Mutating a helical minibinder against E. coli YfcL

A phenylalanine on a helix of YfcL, an uncharacterized Escherichia coli protein, lies at the center of this site, where the first and third helices of a 68-residue minibinder meet around its ring. All structures and binding outcomes here come from computation, and none has been measured.

Target sequence: MIAEFESRILALIDGMVDHASDDELFASGYLRGHLTLAIAELESGDDHSAQAVHTTVSQSLEKAIGAGELSPRDQALVTDMWENLFQQASQQ

Starting binder: SAHFQEYRDLIIKLIRLVQKLKKGEPAEEEFEKIYEEVKKLLEKPEMKSPPLENHLDWVKELFIKAIN

Computed backbone of the complex, before any changes:
């Protein structure tokens, strides 16, 4: 369930690689780094829902943004990309 | 932060070098040089971040696939 959800998101990201702009390619890889960490953390716990994935990844991104990791433009790009990917993976 | 902008620029360069390798263009030495620069950048205390390490690991995997 959680692994299938991650696989759907990773497949969407991998599908972007050959056609994405440099900004989108960076943002998708950056987001992938947060997703793989979040999934590893959730697999050690009891809540494996899609909502738990959304919360954990979003909190991880918020922490990184609060630490000054991304420009304002990149913050918007990554945040928008995450929401779109989550919605697409959830509709399947 | 200037270090995160540097990380961003270097990651994009690494991905561009992987694309060159996929086309058969020589880029292995330049990739390895820049890869080591990013590794050193992530050793800085303000840059220590498991998500960033995961990102760099994925780029290395792309490189390995491109040369095989």
């Amino acid at each position: 369930m959680i692994a299938e959800f991650e696989s759907r998101i990773l497949a969407l990201i991998d599908g972007m690689v050959d056609h994405a702009s440099d900004d989108e390619l960076f943002a998708s890889g950056y987001l992938r780094g947060h997703l793989t960490l979040a999934i590893a953390e959730l697999e050690s716990g009891d809540d494996h829902s899609a909502q738990a994935v959304h919360t954990t990844v979003s909190q991880s991104l918020e922490k990184a943004i609060g630490a000054g990791e991304l420009s304002p433009r990149d913050q918007a790009l990554v945040t928008d990309m995450w929401e779109n990917l989550f919605q697409q993976a959830s509709q399947q | 932060s200037a270090h995160f902008q540097e990380y961003r620029d270097l990651i994009i360069k690494l991905i561009r070098l992987v694309q060159k390798l996929k086309k058969g263009e020589p880029a292995e030495e330049e990739f390895e040089k820049i890869y080591e620069e990013v590794k050193k950048l992530l050793e800085k205390p303000e840059m220590k971040s498991p998500p960033l390490e995961n990102h760099l690991d994925w780029v290395k995997e792309l490189f390995i696939k491109a040369i095989n």

At the start, binder Y7, R8, I11, I12 and H55 surround target F26. Binder R8, R16 and K22 form salt bridges with target aspartates, while the third helix runs along target G29, Y30 and G33. Each design is made from the best so far, the incumbent, and compared with it.

The first design mutates H to Y at position 55, in the third helix, and the change boosts predicted binding. Like the histidine, the tyrosine rests against target F26, G29 and Y30, and it adds hydrogen bonds to the backbone of target L25 and F26. It may fit this surface better than histidine does, though the bonds themselves need not be the reason. This design becomes the incumbent.

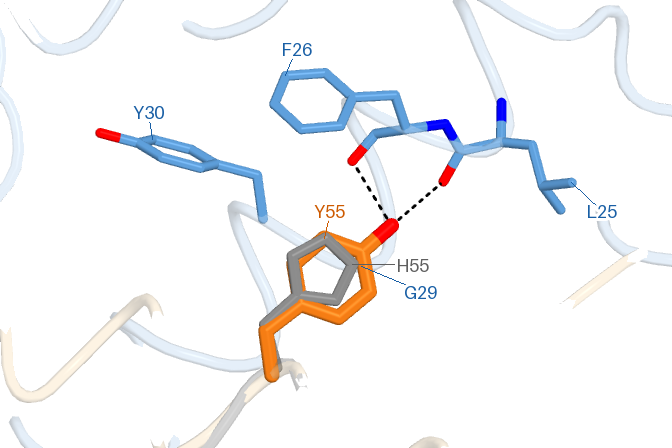
H to Y at position 55, with the old side chain gray, the new one orange, and target L25, F26, G29 and Y30 blue. Each close-up shows one of several predicted models, with close polar atoms joined by dashes; a bond that most other predictions lack is treated as absent in the text.

With P to S at position 51, modelled binding holds steady. The proline, early in the third helix, touches target H34 and L37. Serine keeps H34, gives up L37 and hydrogen bonds to target E69, apparently an even trade. The incumbent stays.

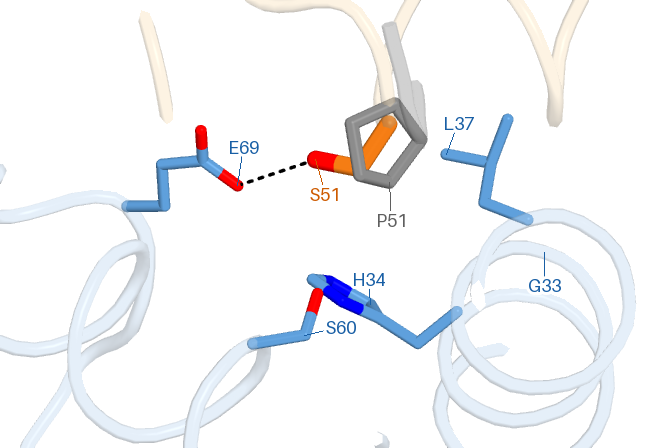
P to S at position 51, near target H34, L37 and E69.

Together, R to Q at position 8 and W to Y at position 58 make for a worse predicted binder. Glutamine still touches target F26, but a neutral hydrogen bond to target D74 replaces the salt bridges to D23 and D74. Either ring at position 58 lies against target R32. The lost charge is the likelier cause, although this pair alone cannot establish it. Neither mutation is kept.

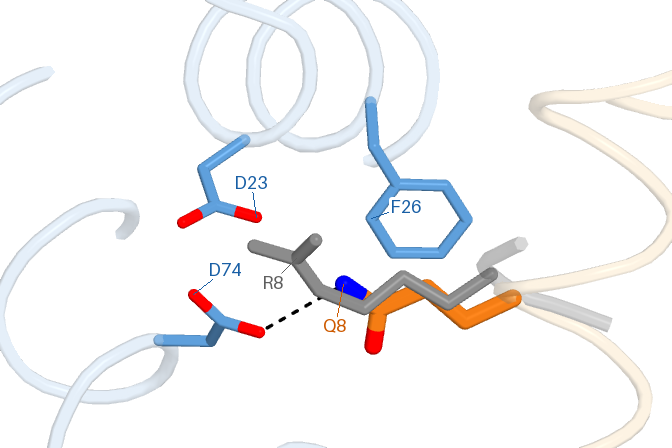
R to Q at position 8, with target D23, F26 and D74.

Swapped into the incumbent alone, W to Y at position 58 leaves computed binding about the same. The smaller ring preserves the contact with target R32, which points to the loss of binder R8 as the cost in the previous design. The incumbent is unchanged.

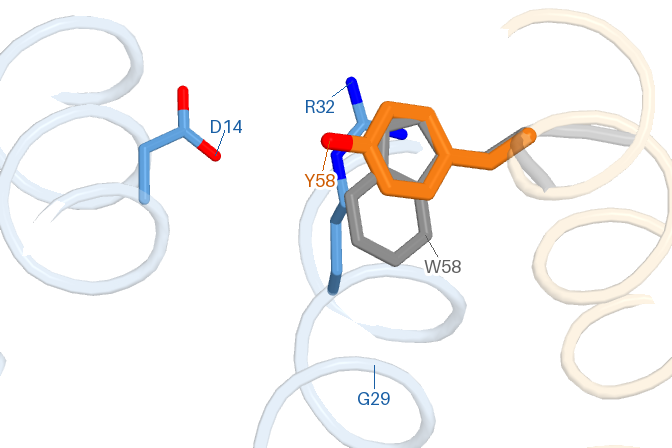
W to Y at position 58, with target D14, G29 and R32.

With P to H at position 51, predicted binding stays level. Histidine leaves target L37, reaches Y30 and G33, and hydrogen bonds to H34 and E69. Meanwhile binder N54 loses its hold on target G33, and binder L52 parts from target E69. The gains and losses may cancel, and the mutation is set aside.

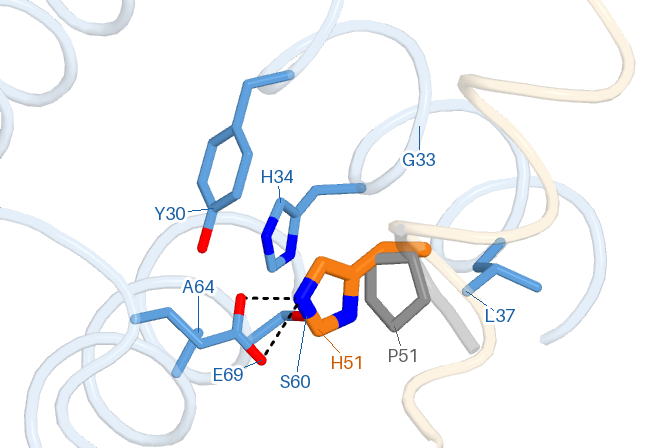
P to H at position 51, among target Y30, G33, H34, L37 and E69.

F to Y at position 4 makes for a worse binder in the model. The phenylalanine, early in the first helix, sits against the target loop at G68 and E69. Tyrosine keeps E69 but trades G68 for target F26 and L70, and hydrogen bonds to D74. That bond may not repay the cost of shifting the ring and stripping water from its hydroxyl. Binder F4 stays.

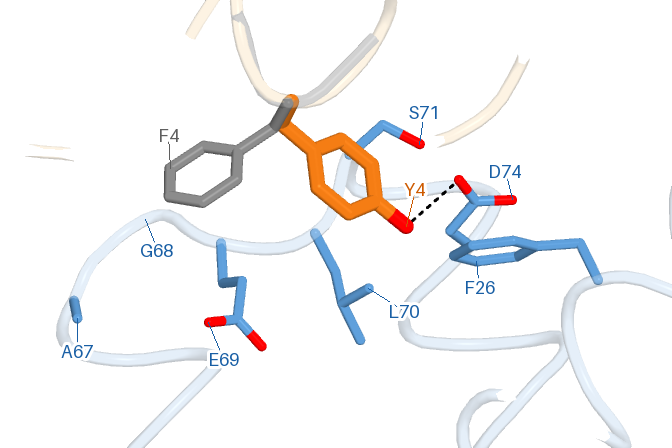
F to Y at position 4, with target F26, G68, E69, L70 and D74.

Introducing D to N at position 57 and K to E at position 65 does not appreciably alter predicted binding. Neither third-helix position holds a lasting contact with the target before or after, which probably explains the tolerance. Elsewhere, binder F4 gains target F26 as binder Y7 and I11 lose it. The pair is not carried forward.

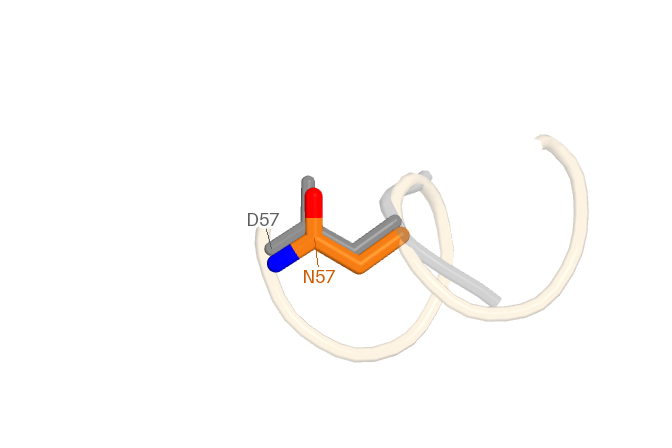
D to N at position 57, with no target residue near enough to draw.

With P to S at position 51 and Y to Q at position 55, computed binding holds steady. Serine exchanges target L37 for a hydrogen bond to H34. Glutamine covers target F26, G29 and Y30 as tyrosine does, keeping the backbone bond to F26 but not to L25. Position 55 therefore seems not to need a ring. The incumbent stands.

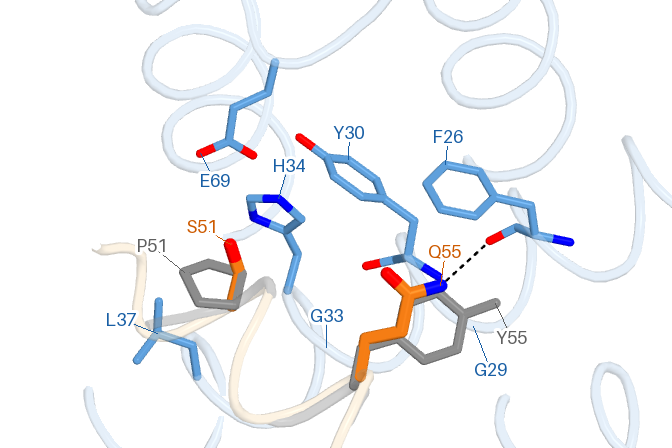
Y to Q at position 55 and P to S at position 51, along target F26, G29, Y30 and H34.

R to Y at position 16 with P to I at position 50 makes for a slightly worse predicted binder. The arginine pairs with target D22, bonds to the backbone of A20 and leans on L25, whereas tyrosine finds no stable partner. Isoleucine settles against target L37, which proline only grazes. The lost arginine contacts plausibly outweigh that packing, but the mutations are not tested separately. Both are dropped.

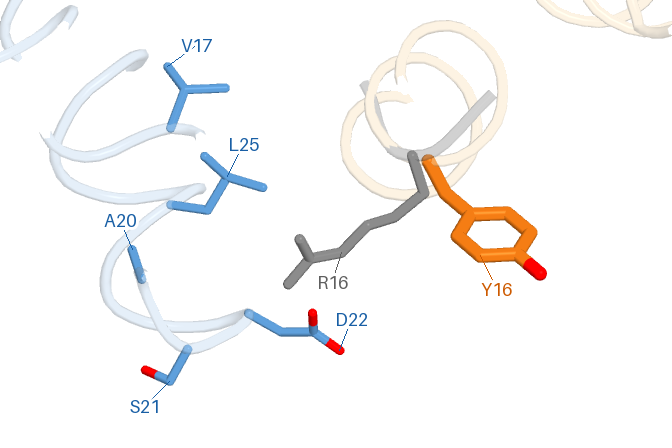
R to Y at position 16, with target A20, D22 and L25.

Placed in the incumbent, R to N at position 8 and S to R at position 49 severely impair predicted binding. The short, neutral asparagine touches target F26 but loses D23 and D74, and binder Y7, I11 and I12 all come away from F26. In the binder loop, R49 turns a hydrogen bond with target E69 into a salt bridge. Either mutation could contribute, but the result fits the idea that R8 anchors the first helix and that a charge elsewhere cannot replace it. The incumbent remains.

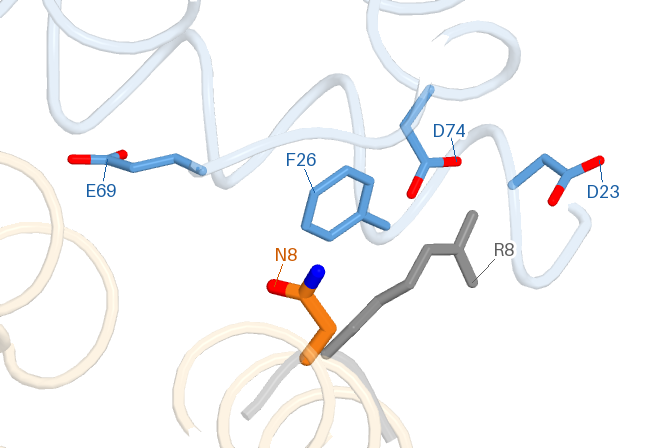
R to N at position 8, with target D23, F26, E69 and D74.

With L to S at position 52, modelled binding is about the same. Leucine lies against target Y30 and E69, while serine offers just a hydrogen bond to E69. A polar contact seems able to stand in for hydrophobic bulk here. The incumbent keeps its leucine.

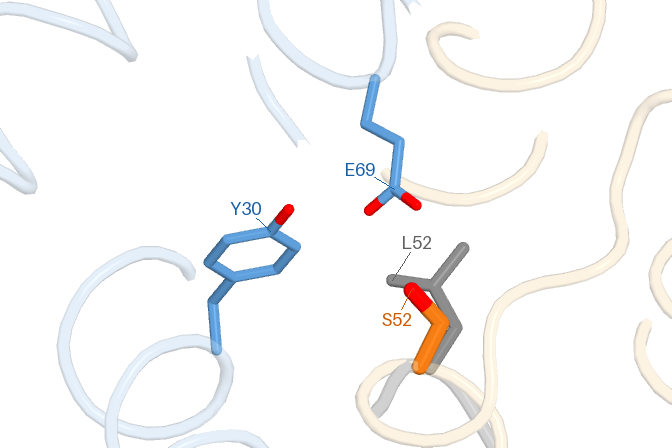
L to S at position 52, beside target Y30 and E69.

F to Q at position 4 with P to S at position 51 gives a binder expected to be weaker. Glutamine stays against target E69 but replaces ring packing at G68 with a backbone hydrogen bond. Serine bonds to target H34, while binder N54 loses its bonds to target G33 and T36. Since the serine alone is neutral, the missing phenyl ring is the likely cost. Neither mutation is retained.

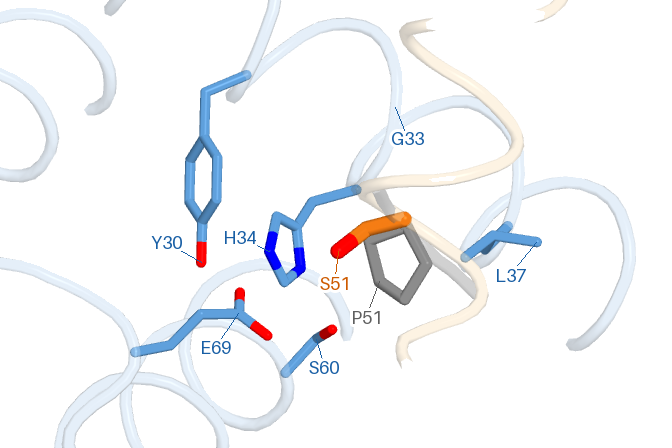
P to S at position 51, with target Y30, G33, H34 and L37.

Swapped in together, F to Y at position 4 and N to Y at position 54 leave predicted binding essentially unaltered. Binder Y4 again leaves target G68 and bonds to D74. Binder Y54 gives up hydrogen bonds to target G33 and T36 and instead lies across G33, T36 and L37. Because Y4 alone is unfavorable, this broader packing may be compensating. The incumbent holds.

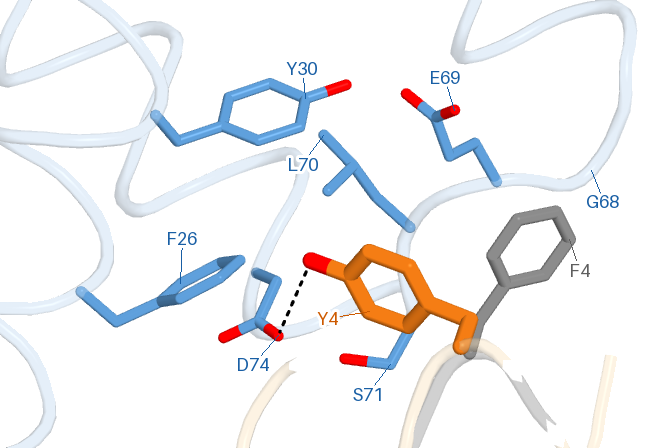
F to Y at position 4, among target F26, G68, E69, L70 and D74.

With P to A at position 51 and Y to M at position 55, computed binding holds level. Alanine keeps target H34 and releases L37, which binder P50 picks up. Methionine covers target F26, G29 and Y30 without tyrosine's backbone hydrogen bonds, suggesting that fit matters more than those bonds. The design is not adopted.

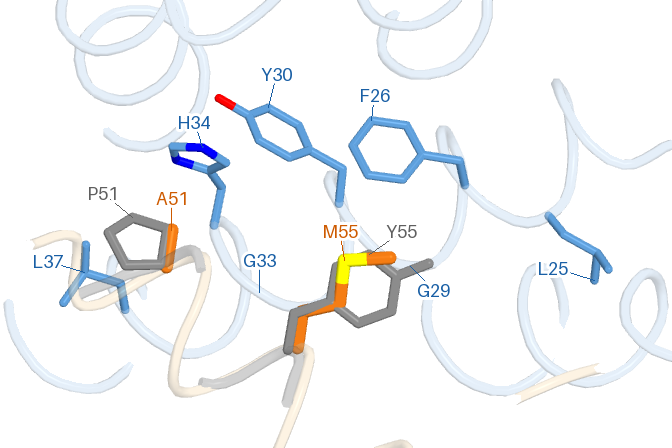
Y to M at position 55 and P to A at position 51, with target F26, G29, Y30, H34 and L37.

I to F at position 15 with P to S at position 51 makes for a better predicted binder. On the first helix, isoleucine touches only target L25, while the larger phenylalanine also reaches V17. Serine bonds to target H34, and binder P50 and N54 take over the contact with target L37. As serine alone changes little, the gain probably comes from the ring covering this hydrophobic patch, by itself or in concert with the serine. Both mutations enter the incumbent.

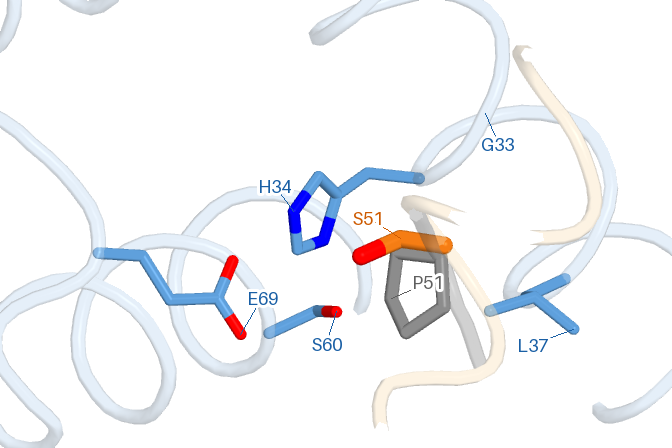
P to S at position 51, beside target G33, H34, L37 and E69.

Added to this incumbent, Y to Q at position 55 and W to Y at position 58 slightly boost predicted binding. Glutamine bonds to the backbone of target F26 instead of L25, and its packing narrows to G29 and Y30. Tyrosine retains target G29 and R32, hydrogen bonds to D14 and touches V17, which binder F15 now releases. Neither mutation helped in earlier designs, so the small gain may depend on their pairing or on the new background. Both are kept.

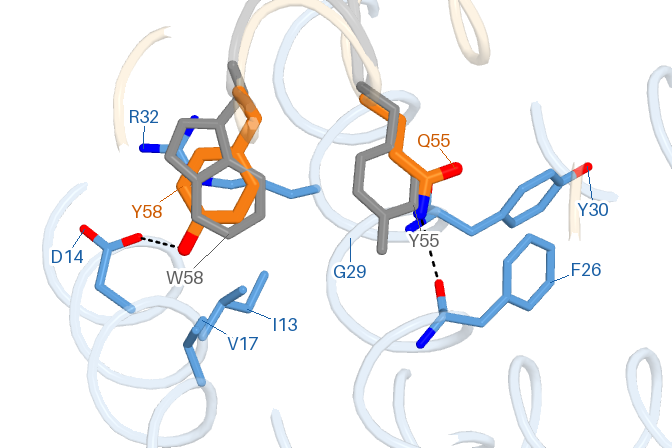
Y to Q at position 55 and W to Y at position 58, with target D14, V17, F26, G29, Y30 and R32.

This last design is the best overall, differing from the start by F15, S51, Q55 and Y58. It is predicted to bind far better than the starting binder, and its interface is modelled with confidence.

Final binder: SAHFQEYRDLIIKLFRLVQKLKKGEPAEEEFEKIYEEVKKLLEKPEMKSPSLENQLDYVKELFIKAIN

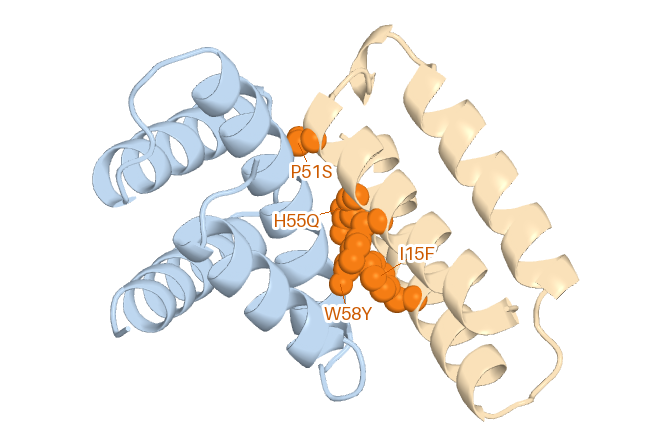
The final complex, with the target pale blue, the binder pale orange and the side chains that differ from the start as orange spheres.

The predictions favor a first helix that combines hydrophobic packing with well-placed positive charge. Binder Y7, I11 and I12 cover target F26, binder F15 covers target L25, and binder F4 rests on the target loop at G68 and E69. Binder R8, paired with target D23 and D74, appears to be the main anchor, supported by binder R16 and K22 opposite target D22 and D18.

On the third helix, they favor a side chain at position 55 that fits over target G29 and Y30. Tyrosine outperforms histidine, and glutamine and methionine hold up in paired mutations. The best combination has binder Q55 with Y58, whose ring lies on target R32 while its hydroxyl can reach D14. Binder positions 51, 52, 57 and 65 tolerate the substitutions tried. The predictions argue against removing the charge at position 8, more tentatively against removing it at position 16, and against trading the phenylalanine at position 4 for a more polar residue, even one that gains a hydrogen bond.